# Fitting a nanobody to the strands of a PaaI family thioesterase

A valine, small and greasy, sits next to an arginine and near an aspartate on the strands of this target, a PaaI family thioesterase from Pseudomonadota. Every structure and binding outcome here is a model's prediction, with no assay behind it.

Target sequence: MAQSELDCTFPYDPVSDRLGITYARIADGVCLARLDAGPVHCNVFGVVHGAVLFAMADTAMGYALLNVLGGQLRLGSISVTANYLSPVPPGRVSARAALVRQGRTVAFLDCDIADAAGNVCACFSGIFHIRPADKDRQP

Starting nanobody: QVQLVESGGALVQPGGSLRLSCAASGFSVSTYVMRWYRQAPGKEREWVAGMSGRTGFISYEDSVKGRFTISRDDARNTVYLQMNSLKPEDTAVYYCNVLIDRSYWGQGTQVTVSS

Folding the sequences together gives this model.
């Protein structure tokens, strides 16, 4: 597992660690994630399992939102919708999550999944809850 | 090279309408999240509307919902903000934004709603 998964700016994610998902960029409401998918990530048909793509997208969207919340863990998913457009072969998988809207209590995010050739093979939409900031912060 | 150029800002009376344009180059408006922000004098820049690139999902800030409409023309690579029922509090510099590997911004266009 690459050391980049333990970025001190963002909390450790055991699912990303277990799956081998790494993060190339988390800034400005964007999260770029990568996975070198091998046999352990594939379904019985030899393509990347939809659940792996879901985990990748859900986490990437969460990190994109966490970035604009200044790293404060006051978010949670309300719904995540997956649209699987074509099979993803083993190899390099890329995810690009982006914040569409940051309201006061709700945020909307996209995430595209691409294969090694750059073809978008799945797209996700996320609706996230934002809790009020911690009021125990003292002057 | 990513470039965004806003146009269409003007002085209008309360209750009037304007259509803002954001001409994009260096990327496709259909691929990425496109957003409109505004900044009134002495205030922080605030999000106004956003449009998902692939799915076309659209969302608005509460105070503009029902009055503003974001849209795009993929052939012209341009995003629009139709602003109806304008109010003095809509006075601001309006900015177009795209999220690629980071935020990219245009130079802005001034909208003034006279009281």
């Amino acid at each position: 597992m690459a050391q980049s998964e333990l970025d001190c700016t963002f909390p450790y994610d055991p699912v990303s660690d277990r799956l081998g998902i790494t993060y190339a960029r988390i800034a400005d409401g964007v999260c770029l994630a990568r996975l070198d998918a091998g046999p352990v990530h594939c379904n019985v048909f030899g393509v990347v399992h939809g659940a792996v793509l879901f985990a990748m997208a859900d986490t990437a969207m969460g990190y994109a939102l966490l970035n604009v919340l200044g790293g404060q863990l006051r978010l949670g998913s309300i719904s995540v919708t997956a649209n699987y457009l074509s099979p993803v072969p083993p190899g390099r998988v890329s995810a690009r999550a982006a914040l569409v809207r940051q309201g006061r209590t709700v945020a909307f995010l996209d995430c595209d999944i691409a294969d090694a050739a750059g073809n978008v093979c799945a797209c996700f939409s996320g609706i996230f809850h934002i809790r009020p900031a911690d009021k125990d912060r003292q002057p | 090279q990513v470039q965004l150029v806003e146009s269409g800002g003007a002085l209008v009376q309360p209750g009037g309408s304007l259509r803002l344009s954001c001409a994009a180059s260096g990327f496709s408006v259909s691929t990425y999240v496109m957003r409109w922000y505004r900044q009134a004098p002495g205030k922080e820049r605030e999000w106004v509307a956003g449009m998902s690139g692939r799915t076309g999902f659209i969302s608005y800030e509460d105070s503009v919902k029902g009055r503003f409409t974001i849209s795009r023309d993929d052939a012209r690579n341009t995003v629009y903000l139709q602003m109806n029922s304008l109010k003095p509090e809509d006075t601001a510099v309006y900015y177009c934004n795209v999220l690629i590997d980071r935020s990219y911004w245009g130079q802005g266009t001034q909208v003034t709603v006279s009281s």

Numbering runs sequentially along each chain, without an antibody scheme. The valine is the target's Val100, and its charged neighbours are Arg101 and Asp110. Each mutation alters the binder, and each mutant is compared with the reference, the best design so far.

## Histidine in place of Arg54, isoleucine in place of Ser59, leucine in place of Ile100

What follows from two mutations in CDR2 and one in CDR3? Together they are expected to help, and all join the reference. His54 replaces a salt bridge to the target's Asp112 with a hydrogen bond. Ile59 gives up serine's hydrogen bond to the target's Arg101 to lie against its hydrophobic Val100 and Phe108. Leu100 adds a backbone hydrogen bond to the target's Arg96. Elsewhere, the binder's Asp62 loses its salt bridge to Arg101. No single mutation can claim the gain.

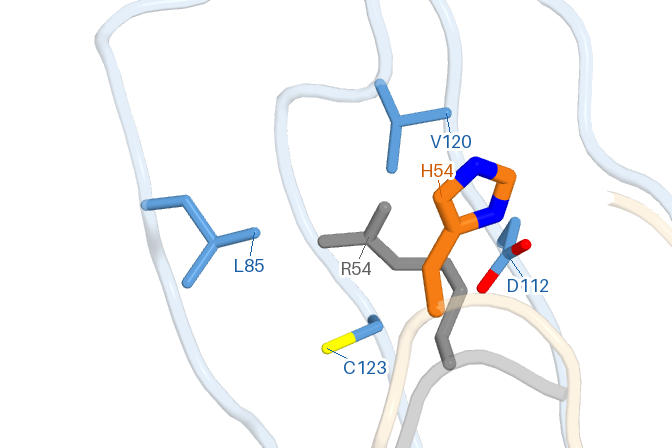
Histidine in place of Arg54 near Asp112 and Val120, with the old side chain gray, the new orange and target residues blue. These views use one predicted model apiece and draw its polar contacts as dashes; the text goes by what most predictions agree on, which may be fewer bonds.

## Glycine in place of Leu99

How does CDR3 fare without this side chain? The mutation is expected to hurt badly, leaving no reliable pose. The binder's leucine rests on the target's Val30 while its backbone bonds to Arg96. Glycine probably sacrifices that packing and loosens the loop.

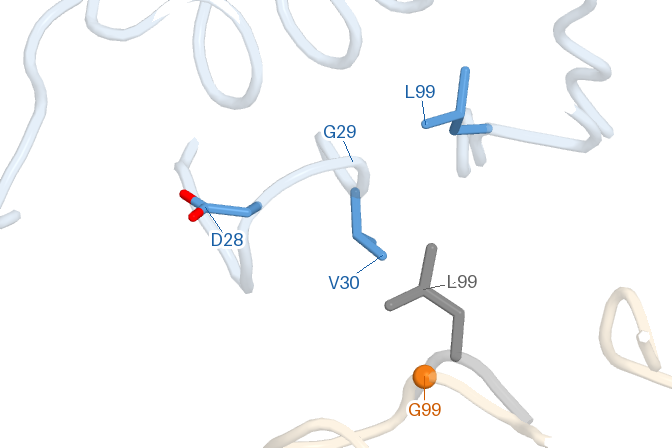
Glycine in place of Leu99, laid onto the earlier pose near target Val30.

## Lysine in place of Arg35, valine in place of Leu99

What about smaller side chains of like chemistry in CDR1 and CDR3? The pair is expected to help and is carried forward. Lys35 keeps arginine's hydrogen bond to the backbone of the target's Leu99 and adds contact with its Val100. The binder's Val99 preserves both of leucine's contacts. Either mutation could be responsible.

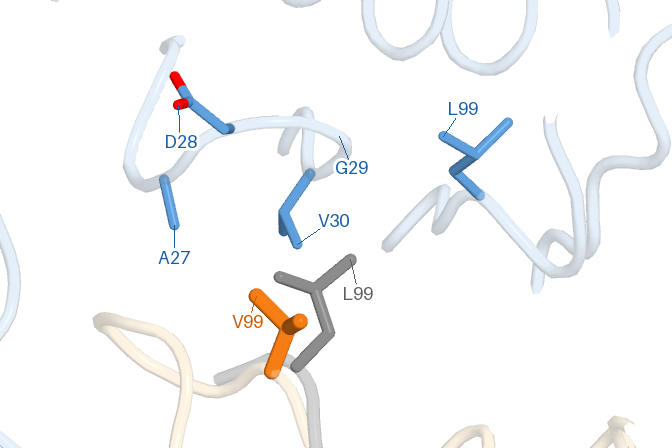
Valine in place of Leu99, near target Ala27 and Val30.

## Threonine in place of Ser52

Does an extra methyl group in CDR2 matter? It is expected to make little difference, so serine stays. Both residues lean on the target's Asp110. Hydrogen bonds appear from the binder's Trp47 to the target's Val100 backbone and from its Thr55 to Asp110, without net benefit.

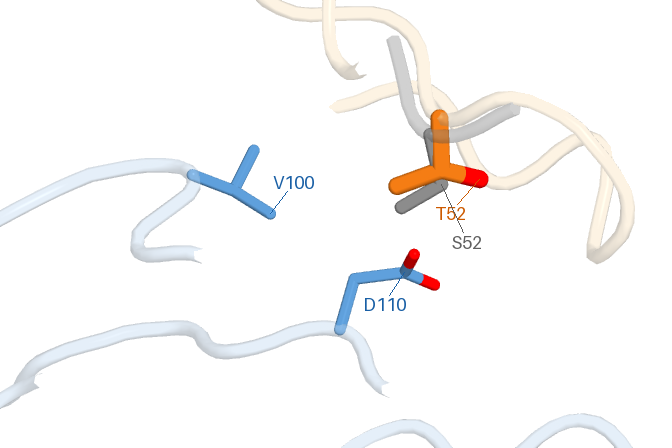
Threonine in place of Ser52, near target Val100 and Asp110.

## Lysine in place of Ile59, leucine in place of Val99

What if CDR2 gains a charge while CDR3 regains leucine? This is expected to hurt severely, and the placement becomes uncertain. Leucine has already been accommodated against the target's Val30, so suspicion falls on lysine, which brings charge to isoleucine's greasy spot on the target's Val100 and Phe108.

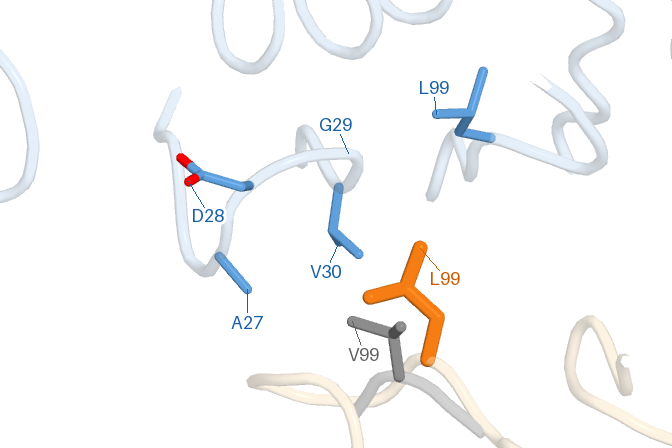
Leucine in place of Val99, near target Ala27 and Val30.

## Arginine in place of His54, serine in place of Ile59, isoleucine in place of Val99

How do two original CDR2 residues combine with isoleucine in CDR3? They are expected to hurt greatly, with no dependable pose. The mutant gives up histidine at the target's Asp112 and isoleucine on its Phe108, and adds bulk at its Val30. The starting design docks with Arg54 and Ser59, so context probably matters.

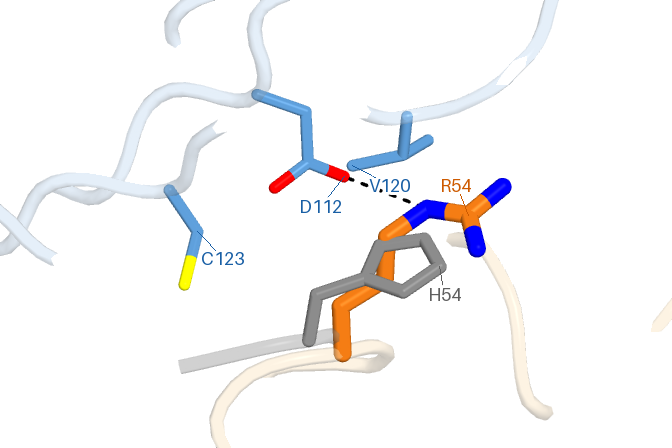
Arginine in place of His54, near target Asp112, Val120 and Cys123.

## Arginine in place of Gly50, valine in place of Thr55, phenylalanine in place of Asp101

What do these CDR2 and CDR3 mutations do together? They are expected to hurt heavily, and no convincing complex forms. The binder's Gly50 grazes the target's Val100, where arginine may lack room. Valine also removes a hydroxyl beside the target's Cys123 and Phe124, and phenylalanine replaces an acid touching its Met1.

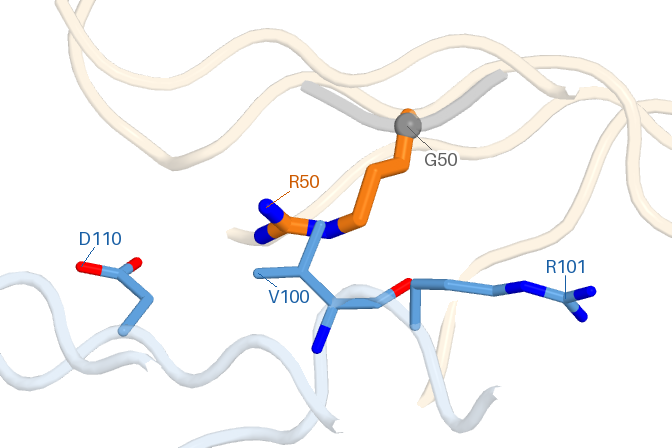
Arginine in place of Gly50, laid onto the earlier pose near target Val100 and Arg101.

## Proline in place of Thr55, tryptophan in place of Phe57

How does CDR2 respond to a rigid residue and a larger ring? The combination is expected to hurt sharply, leaving the pose unresolved. Proline may distort the loop by the target's Cys123 and Phe124, or tryptophan may crowd phenylalanine's seat on the target's Phe108 and Ser125.

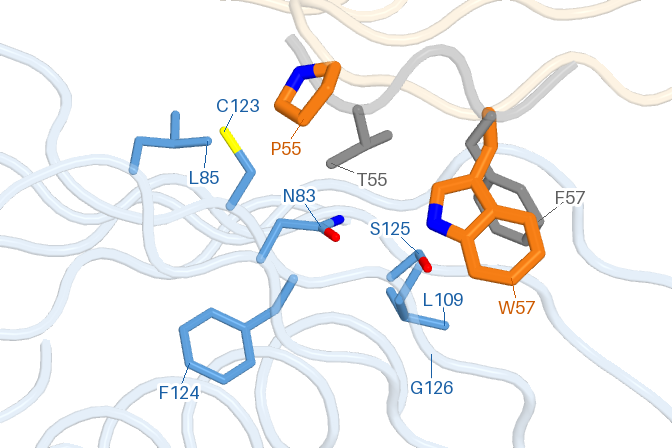
Proline in place of Thr55 and tryptophan in place of Phe57, laid onto the earlier pose near target Cys123 and Ser125.

## Valine in place of Phe57

And a smaller hydrophobe there? No real change is expected, and phenylalanine is retained. Valine loses the target's Phe108 and only brushes Ser125, while the binder's Thr55 gains a hydrogen bond to Asp110. The ring appears dispensable.

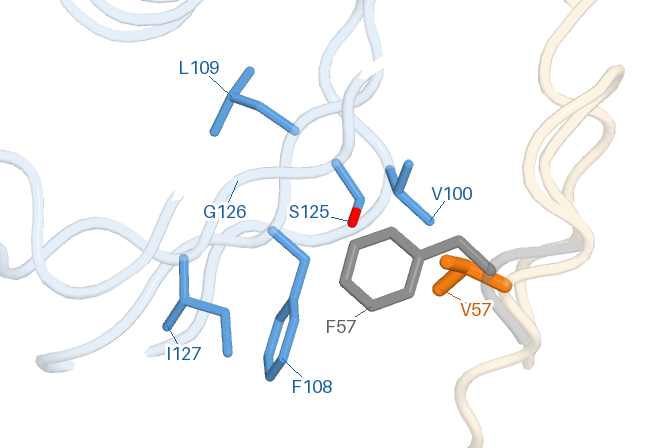
Valine in place of Phe57, near target Phe108 and Ser125.

## Valine in place of His54, valine in place of Thr55, serine in place of Ile59

What happens when CDR2 rearranges its polar and greasy groups? The mutant is expected to hurt binding badly, and its pose is unreliable. Valine cannot make histidine's hydrogen bond to the target's Asp112, position 55 loses its hydroxyl, and serine offers little to the target's Val100 and Phe108. Any of these could contribute.

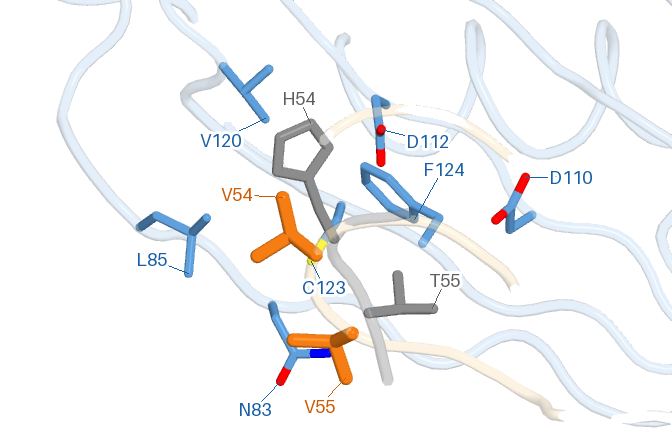
Valine in place of both His54 and Thr55, near target Asp110, Asp112 and Cys123.

## Serine in place of Thr55

What does removing one CDR2 methyl group do? It is expected to help, giving a new reference. Threonine lies on the target's Cys123 and Phe124, whereas serine donates a hydrogen bond to its Asp110. Threonine makes that bond in other mutants without a gain, so serine's smaller size may matter too.

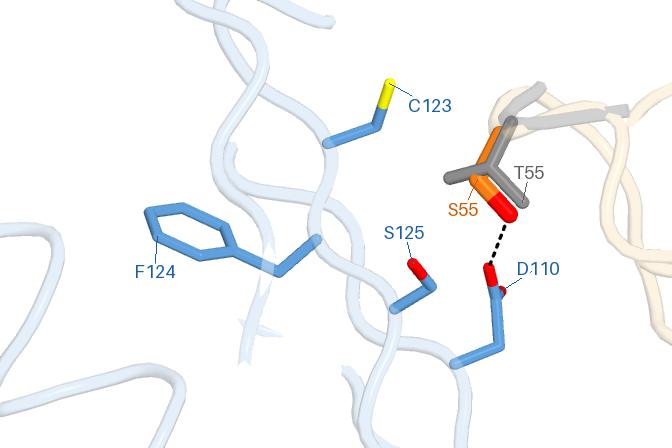
Serine in place of Thr55, near target Asp110 and Cys123.

## Tryptophan in place of His54, tryptophan in place of Val99

How do large rings suit CDR2 and CDR3? They are expected to hurt greatly, with no trustworthy placement. Histidine fits against the target's Asp112 and Val120, and valine against its Val30. One or both sites probably lack space for tryptophan.

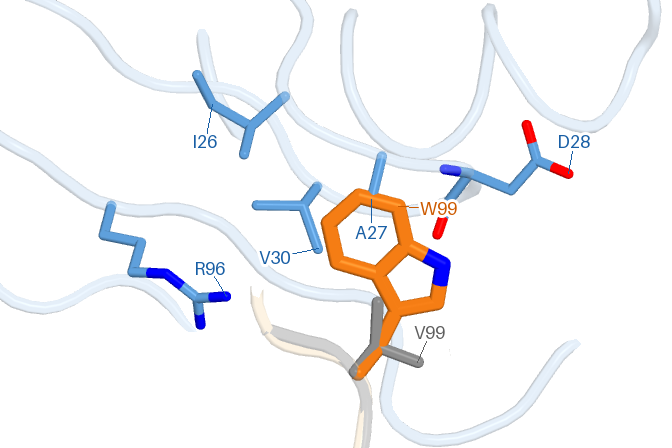
Tryptophan in place of Val99, laid onto the earlier pose near target Val30 and Arg96.

## Asparagine in place of Ser55, phenylalanine in place of Asp101, lysine in place of Arg102

What comes of an amide in CDR2 and two CDR3 mutations? They are expected to hurt severely. Asparagine loses serine's hydrogen bond and merely skims the target's Asp110 and its neighbours. The binder's positions 101 and 102 stay in faint contact with the target's Ala27. The lost bond may contribute, but the contacts hardly explain so large a drop.

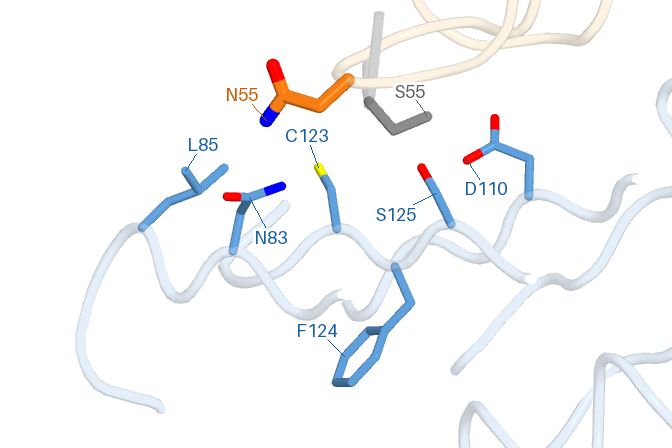
Asparagine in place of Ser55, near target Asp110 and Ser125.

## Histidine in place of Val33

How does a polar ring do in CDR1? Alone, it is expected to hurt badly, and no credible pose remains. The binder's valine nestles against the target's Val100 and Asp110, a space that is probably too tight for histidine.

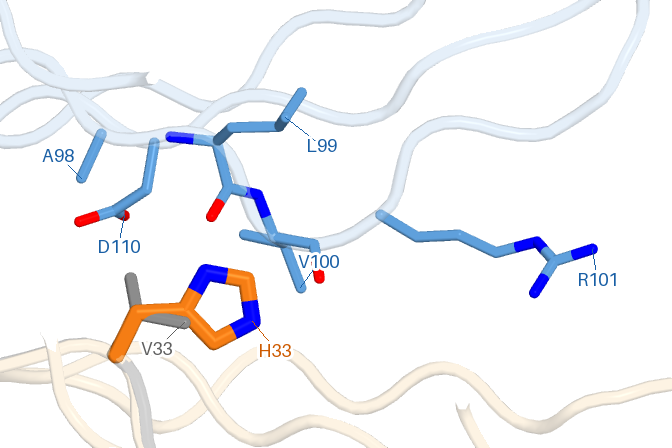
Histidine in place of Val33, laid onto the earlier pose near target Val100 and Asp110.

## Serine in place of Gly50

What does a small side chain do at the start of CDR2? It is expected to help and is kept. Where glycine hardly reaches the target's Val100, serine presses against it and hydrogen-bonds to its backbone, apparently filling a gap. The binder's Phe57 also gains contact with Val100, while its Lys35 loses hold of the target's Leu99 and Val100.

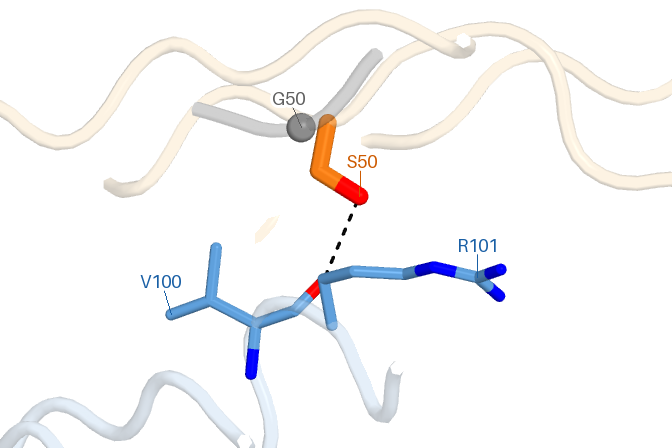
Serine in place of Gly50, near target Val100 and Arg101.

## What this target wants

That mutant is the best overall, with a confidently modelled interface and far better predicted binding than the start. It carries Lys35, Ser50, His54, Ser55, Ile59, Val99 and Leu100.

Final nanobody: QVQLVESGGALVQPGGSLRLSCAASGFSVSTYVMKWYRQAPGKEREWVASMSGHSGFIIYEDSVKGRFTISRDDARNTVYLQMNSLKPEDTAVYYCNVVLDRSYWGQGTQVTVSS

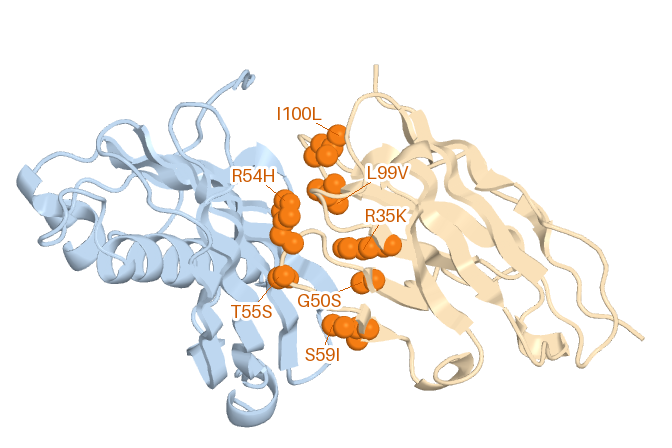
The final complex, target pale blue and binder pale orange, with side chains that differ from the start as orange spheres.

The predictions favor compact side chains around the target's Val100: valine at binder position 33 and serines at 50 and 52. Its Phe108 is met by the binder's hydrophobic Ile59 and Phe57, although valine serves about equally at 57. Toward the target's aspartates, they favor histidine at 54, bonded to Asp112, and serine at 55, which finally rests on Ser125 without its bond to Asp110. In CDR3, they favor a modest hydrophobe at 99 against the target's Val30, with the backbones of 99 and 100 bonded to its Arg96.

The clearest things to avoid are glycine at binder position 99 and histidine at 33. Lysine at 59, arginine at 50, proline at 55 and tryptophan at 54, 57 or 99 also look unfavorable, though each is tested only alongside other mutations.